The starting design is an antibody Fv that sits across a strand surface and an adjoining loop of its target, a DUF2007 domain-containing protein from Streptosporangiales. The light chain (LC) covers the strands and reaches a helix, while the heavy chain (HC) mainly holds the loop. All structures and outcomes here are computed predictions, and binding has not been measured.

Target sequence: MDAIMMLGWLLEHDVNALIRVDAERGGIRPWTFHASGGPQDDRWTVRADAYSAEECLQQVRKALRAHGLDLPEQGS

Starting design: VH: EVQLVESGGGLVQPGGSLRLSCSASGFTFSNYKMHWVRQVPGKGLVWISFTTGSSKRIAYADSVRGRFIISRDNAKNTLYLEMNNLRGEDTAVYYCARDEVYDTDWGQGTLVTVSS VL: DIQLTQSPDSLAVSLGERATINCKSSQSLYYDGILLAYFNWYQQRPGQPPRLLIHWVDERVSGVPDRFSGSGFGTDFTLTITSLQAEDVAIYYCQQNDDGPMTFGQGTKLEIK

Computed backbone of the complex, before any changes:
Amino acid sequence: MDAIMMLGWLLEHDVNALIRVDAERGGIRPWTFHASGGPQDDRWTVRADAYSAEECLQQVRKALRAHGLDLPEQGS
Amino acid sequence: EVQLVESGGGLVQPGGSLRLSCSASGFTFSNYKMHWVRQVPGKGLVWISFTTGSSKRIAYADSVRGRFIISRDNAKNTLYLEMNNLRGEDTAVYYCARDEVYDTDWGQGTLVTVSS
Amino acid sequence: DIQLTQSPDSLAVSLGERATINCKSSQSLYYDGILLAYFNWYQQRPGQPPRLLIHWVDERVSGVPDRFSGSGFGTDFTLTITSLQAEDVAIYYCQQNDDGPMTFGQGTKLEIK
């Protein structure tokens, strides 16, 4: 699943999300994911920091699953 | 614009009670978690309690659990803190705060003094 | 129960110089590599309510000058103020927000040397 498709899916599920890379943090988990979701009056938040885009996506799936959201697999 | 105005502070004797109010405007009050945070003059910030917009989740700091009651009236856009069995250590400026994912808004505070 | 411990308790820095404030959490704010709650920095000028400067470790709030920056990972977090100005005299607090309950550091007083 590419990042644009993932962000679109999250938008459809009322999840605010951001994916960012910080070149200044090269070698120190430069990939960052932020998200918030849940009931409008009691939203949850998560942040993941990863060494690679692949690890970041894996952490995203884990974090979202903990809140009852299963990202579809690309090409599945 | 977001505005939060605390009221109800004052001088009270140990063992007494006091009810604080926080009047909210400039946003849809029921959509936001609201907090009480206090600050002893010259000291740091200490979180007291929060409630969700629907009051389904409420929590208290150990130091006030069983003595303080947070509540809200969404029809009046007002947050409350009922303070019972007050002690000297409860003397502080009390702030209400709106919890927003990307920002936090604070009132100006109301002073509670617990003294004989 | 998470505790946040700031260092130093106070510091004095010359105008135009750099100030560094550290905050240490008593336990990791990460679960399996994921930060599940906010970590924030607040500024409180004398006689004023707290002002949020940095949220989510390193994200400046709108209207906060570029000379303020945040960083950190795991248990160790830092607020850096470059090109210190007179208006930066304040007490600075780190804070975590666990989707409701909050914990604050004890505060760091910043003064002009």

Numbering runs sequentially along each chain. Binder residues are marked HC or LC, and unmarked residues belong to the target.

## Round 1: Lysines in CDR-L1

What does LC G33K/L36K do, where the glycine grazes R47, A48, D49 and Q59 and the leucine brushes T45?

The calculation strongly disfavors it and finds no reliable placement for the antibody. Long, positive side chains may be hard to fit near R47.

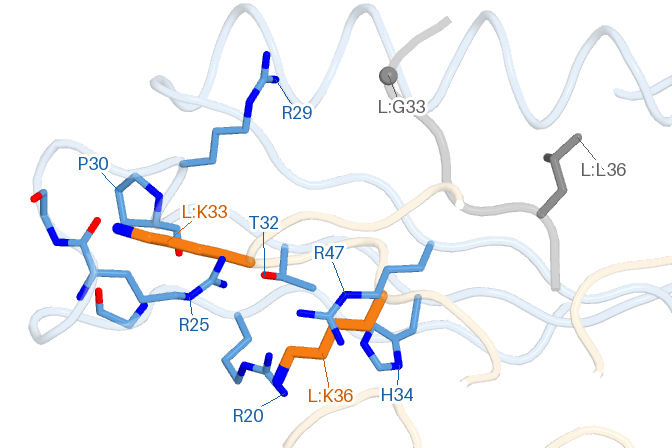
LC G33K/L36K near target R20, D22, H34 and R47, with old side chains gray, new ones orange and target residues blue. Dashes in these pictures mark polar contacts in a single prediction; the discussion ignores those that don't recur across predictions.

## Round 2: Rings by the loop

HC N31 rests on Q40, and HC T52 on D42. How does HC N31Y/T52H fare?

It comes out far behind, with no dependable pose. Either ring could crowd the target loop.

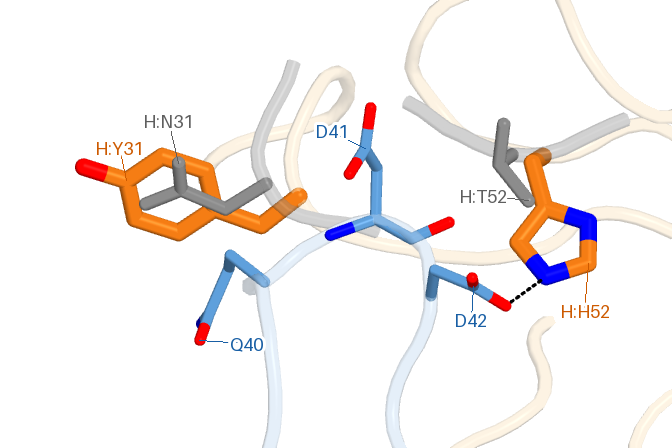
HC N31Y/T52H with target Q40, D41 and D42.

## Round 3: A serine and a glutamate

HC S54 hydrogen-bonds to D41, while LC E59 pairs with R20 and lies against H34. What follows from HC S54K/LC E59V?

The predicted effect is negative. The lysine touches D41 without the hydrogen bonds, and the valine hardly reaches R20. The lost polar interactions probably account for the cost.

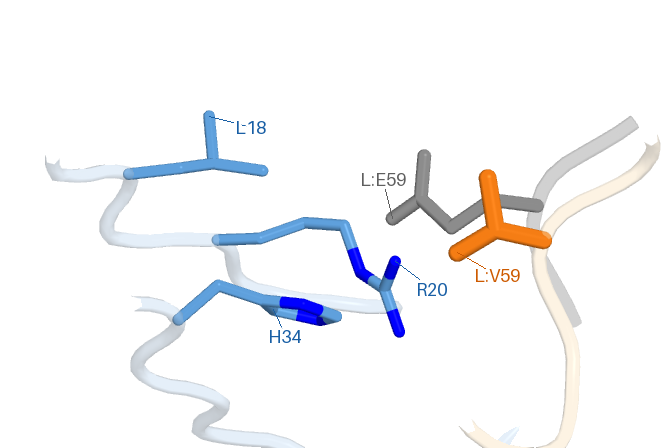
LC E59V with target L18, R20 and H34.

## Round 4: Acidic side chains

What about LC I34E/E59D, which alters the isoleucine lying on Q59, K62 and A63 and the glutamate paired with R20?

The predicted effect is strongly negative, and the pose is unresolved. A charge may suit the helix patch poorly, or the shorter acid may fall short of R20.

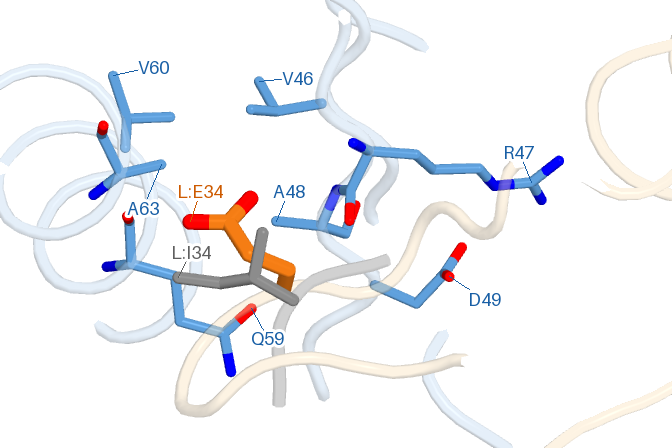
LC I34E near target D49, Q59, V60 and A63.

## Round 5: Around T45

LC L36 only skims T45, whereas LC D99 hydrogen-bonds to its backbone and side chain and leans on W44. How does LC L36D/D99V compare?

It falls far behind in the prediction, leaving no trustworthy contacts to inspect. Valine's side chain cannot accept hydrogen bonds, a plausible cause, though the new aspartate may contribute.

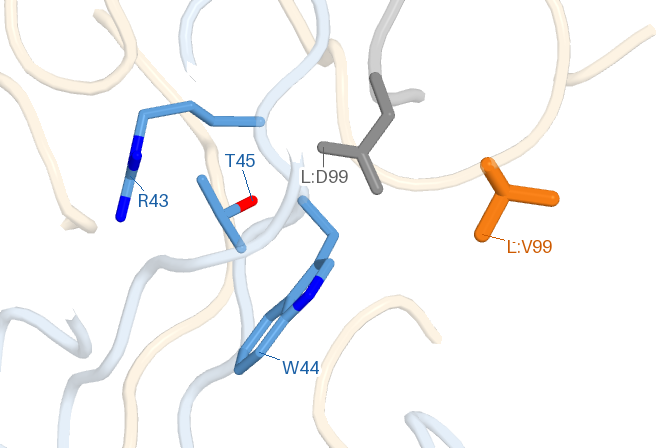
LC D99V with target R43, W44 and T45.

## Round 6: Enlarging small residues

HC T52 touches D42, and LC A37 has no consistent partner. Is there room for HC T52Y/LC A37Q?

The pair is heavily disfavored by the calculation, and no clear complex emerges. Together with round 2, this suggests that a ring is too bulky at HC 52.

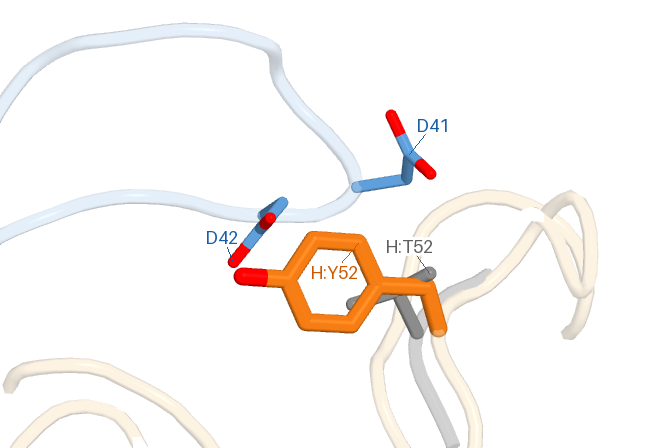
HC T52Y with target D41 and D42.

## Round 7: Facing Q40 and R47

HC N31 meets Q40, and LC L35 lies along R47, bonded to it backbone to backbone. What comes of HC N31V/LC L35S?

A large negative effect is predicted, with the placement uncertain. Serine could still form the backbone bond, so lost leucine packing or the branched valine may be responsible.

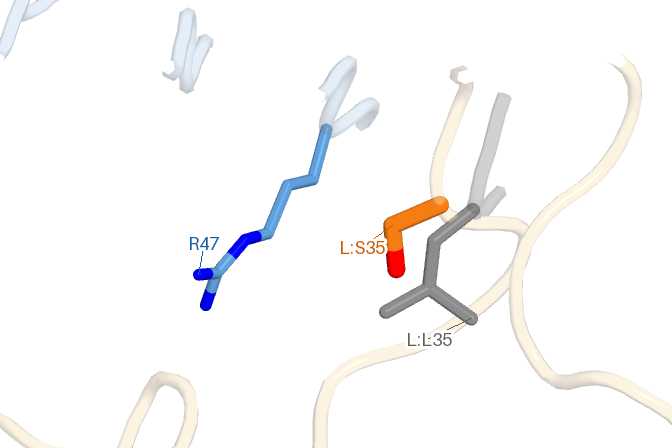
LC L35S with target R47.

## Round 8: Aspartates to hydrophobes

LC D58 bridges R20 and R47, though close to the like-charged D22, and LC D99 bonds to T45. What happens with LC D58V/D99F?

It lands far behind, without a credible pose. Losing both carboxylates probably outweighs any relief of repulsion from D22.

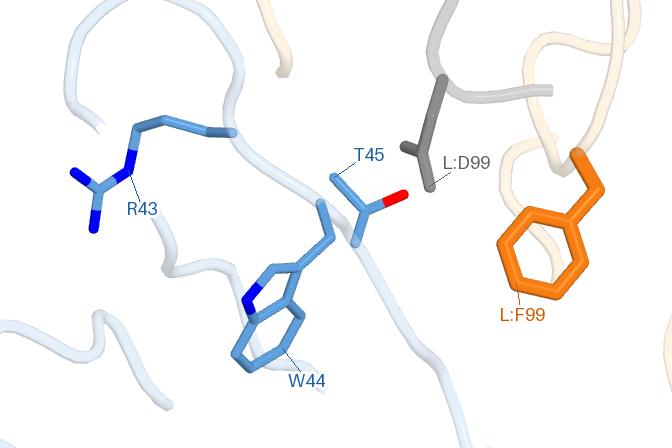
LC D99F with target R43, W44 and T45.

## Round 9: Aspartate and methionine

How does HC N31D/LC L35M do, again replacing the asparagine on Q40 and the leucine on R47?

It is favored by the calculation and becomes the reference, so both changes carry forward. HC D31 still touches Q40, and LC M35 keeps the backbone bond to R47 but not the packing. Elsewhere, HC Y102 bonds to N16, LC Y30 bonds to R47, and LC W56 meets A35. A subtle reseating may explain the gain, which cannot be assigned to either change alone.

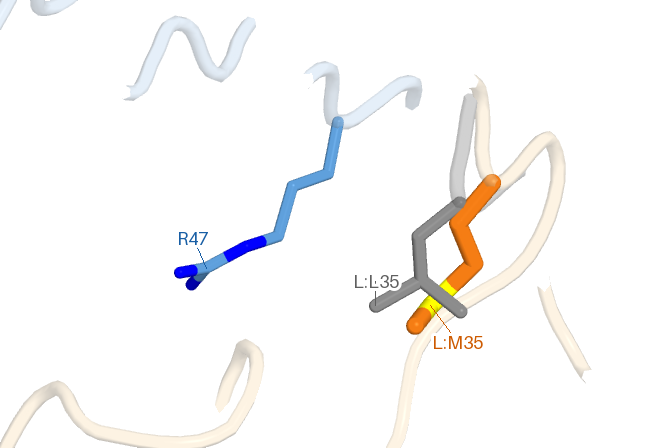
LC L35M with target R47.

## Round 10: Across the strands

LC Y38 rests on T45, and LC D58 pairs with R20 and R47. What is the effect of LC Y38H/D58L?

The variant comes out far behind the reference. The histidine finds no stable partner, the leucine lies against R25, and the heavy chain loses hydrogen bonds to R43 and N16. New packing elsewhere apparently cannot replace these bonds and the salt bridges.

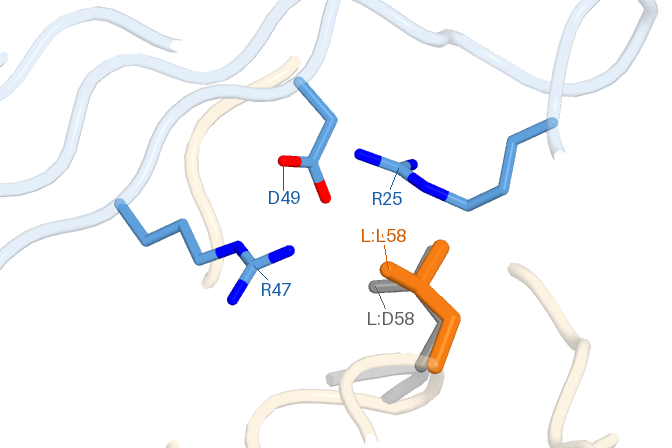
LC D58L with target R25, R47 and D49.

## Round 11: Amides

LC Y30 hydrogen-bonds to R47 and D49, and LC D99 to T45. Where does LC Y30Q/D99N land?

It is disfavored by the calculation. The glutamine only brushes D49, the asparagine skims R43 and W44, and LC G33 loses its backbone bond to D49. Polarity alone seems insufficient, so the ring's reach or the acid's charge may matter.

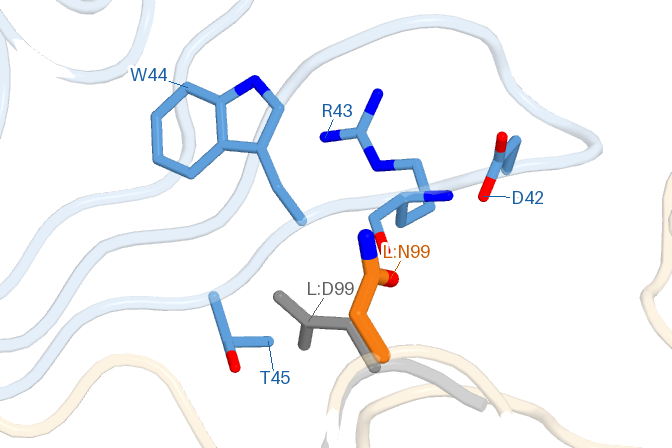
LC D99N with target D42, R43, W44 and T45.

## Round 12: Methionines in CDR-L1

What does LC I34M/A37M bring, where the isoleucine covers Q59, K62 and A63 and the alanine now grazes T45?

The predicted effect is negative. LC M34 keeps K62 and A63 but loses Q59, and LC M37 makes no lasting contact. Packing on V46 and R47 grows while hydrogen bonds to N16 and R47 disappear. Branched isoleucine may fit the helix better than flexible methionine.

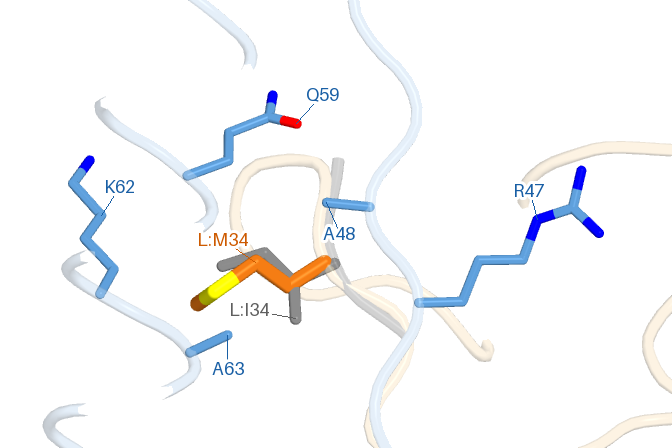
LC I34M with target Q59, K62 and A63.

## Round 13: Tryptophan and threonine

LC D32 forms a salt bridge with K62, and LC Y38 sits on T45. How does LC D32W/Y38T fare?

It comes out about level in the prediction, and the reference stays. The salt bridge gives way to a bond from the tryptophan's backbone to Q59, and the threonine still meets T45. LC M35 gains packing on R47, while heavy-chain bonds to D41 and N16 are lost. Neither old side chain looks essential, although opposing effects could cancel.

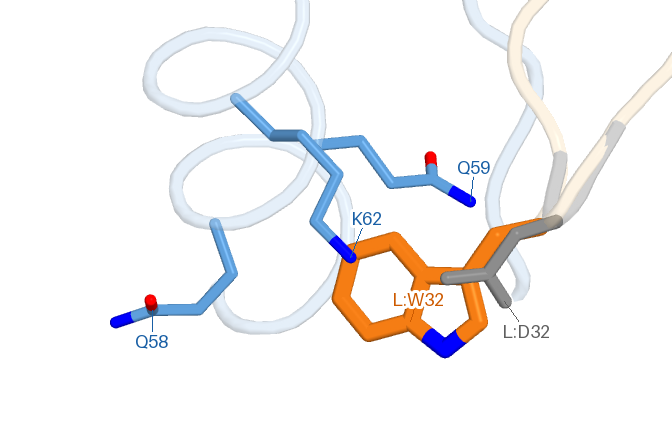
LC D32W with target Q58, Q59 and K62.

## Round 14: Aliphatic side chains

With LC Y38 on T45 and LC V57 on R47, what results from LC Y38L/V57I?

The predicted effect is positive, and both changes join the reference. Each new residue keeps the same partner. HC V101 gains T45, LC M35 regains R47 packing, and the LC D32 backbone bonds to K62, although heavy-chain bonds to R43, D41 and N16 go. A closer nonpolar fit over the strand is a possible reason.

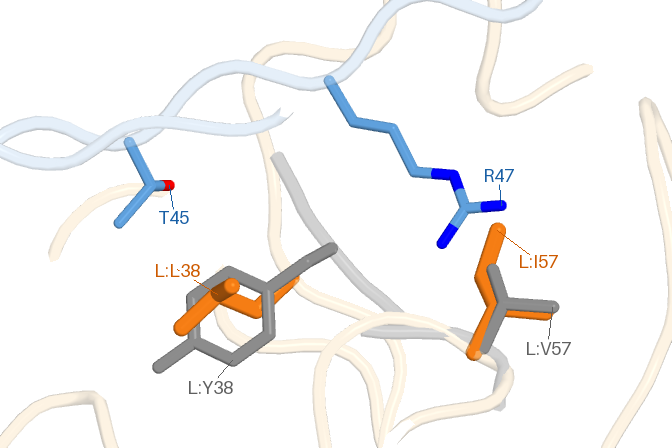
LC Y38L/V57I with target T45 and R47.

## Round 15: A methyl and a hydroxyl

HC T52 presses on D42, and LC Y30 both touches and hydrogen-bonds to D49. What does trimming them with HC T52S/LC Y30F do?

The calculation disfavors it. The serine scarcely reaches D41, the phenylalanine only grazes R47 and D49, and HC Y102 leaves N16. The threonine methyl, the tyrosine hydroxyl or both probably contribute to the fit.

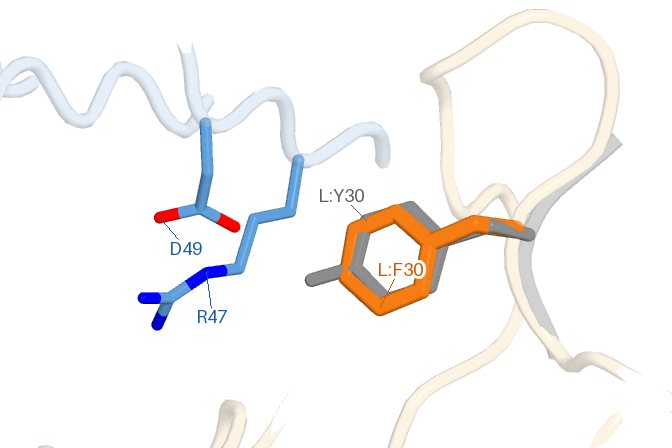
LC Y30F with target R47 and D49.

## Round 16: CDR-H3 and CDR-L1

HC V101 lies on R43 and T45, while LC Y30 bonds to D49. How does HC V101M/LC Y30L compare?

It comes out behind in the prediction. The methionine adds contact with S36, but the leucine has no regular partner, and HC Y102 loses its N16 packing and S36 bond. The added packing seems not to repay those losses.

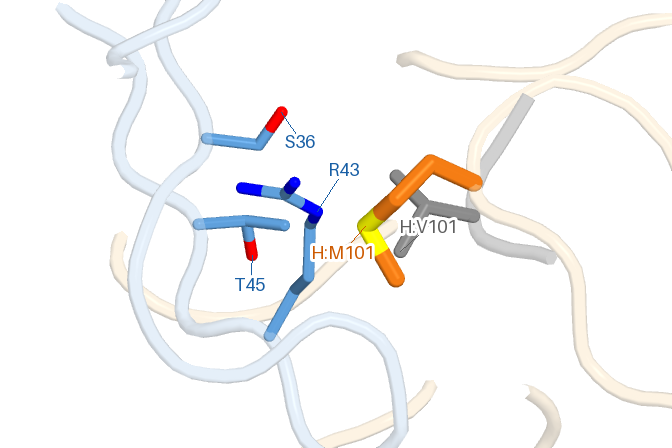
HC V101M with target S36, R43 and T45.

## The resulting design

The best design carries HC N31D and LC L35M/Y38L/V57I. It comes out far ahead of the start in the prediction, with moderate confidence in the modelled interface.

Final design: VH: EVQLVESGGGLVQPGGSLRLSCSASGFTFSDYKMHWVRQVPGKGLVWISFTTGSSKRIAYADSVRGRFIISRDNAKNTLYLEMNNLRGEDTAVYYCARDEVYDTDWGQGTLVTVSS VL: DIQLTQSPDSLAVSLGERATINCKSSQSLYYDGIMLALFNWYQQRPGQPPRLLIHWIDERVSGVPDRFSGSGFGTDFTLTITSLQAEDVAIYYCQQNDDGPMTFGQGTKLEIK

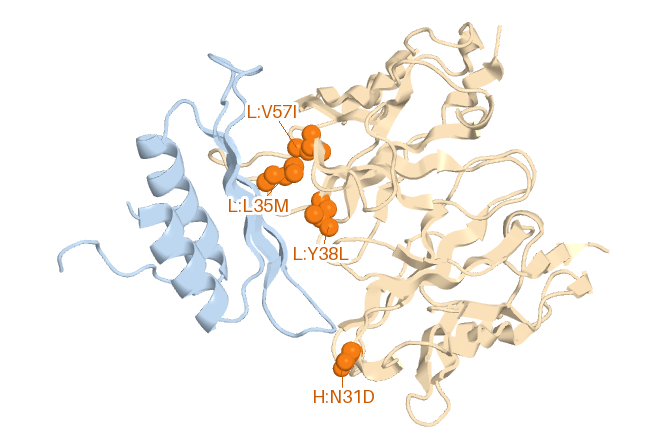
The whole final complex, with the target pale blue, the binder pale orange and side chains that differ from the start as orange spheres.

## What does this target want from a binder?

Every round pairs its changes, so preferences at single positions are inferences. The predictions favor acids at LC 58 and LC 59, facing the R20 and R47 patch, aspartate at LC 99 to bond with T45, and tyrosine at LC 30 to reach D49.

Around these polar anchors they favor nonpolar packing: LC M35 and LC I57 on R47, LC L38 on T45, and LC I34 on the helix. LC W56, never varied, spreads across the strands. At the target loop, the favored design has HC D31 on Q40, HC S54 bonding to D41 and compact HC T52 on D42, with the unvaried HC K33 and HC R57 supplying salt bridges to D42.

The predictions argue against removing or shortening the anchoring acids, dropping the LC Y30 hydroxyl, resizing HC T52, or adding charge at LC 33, LC 34 or LC 36.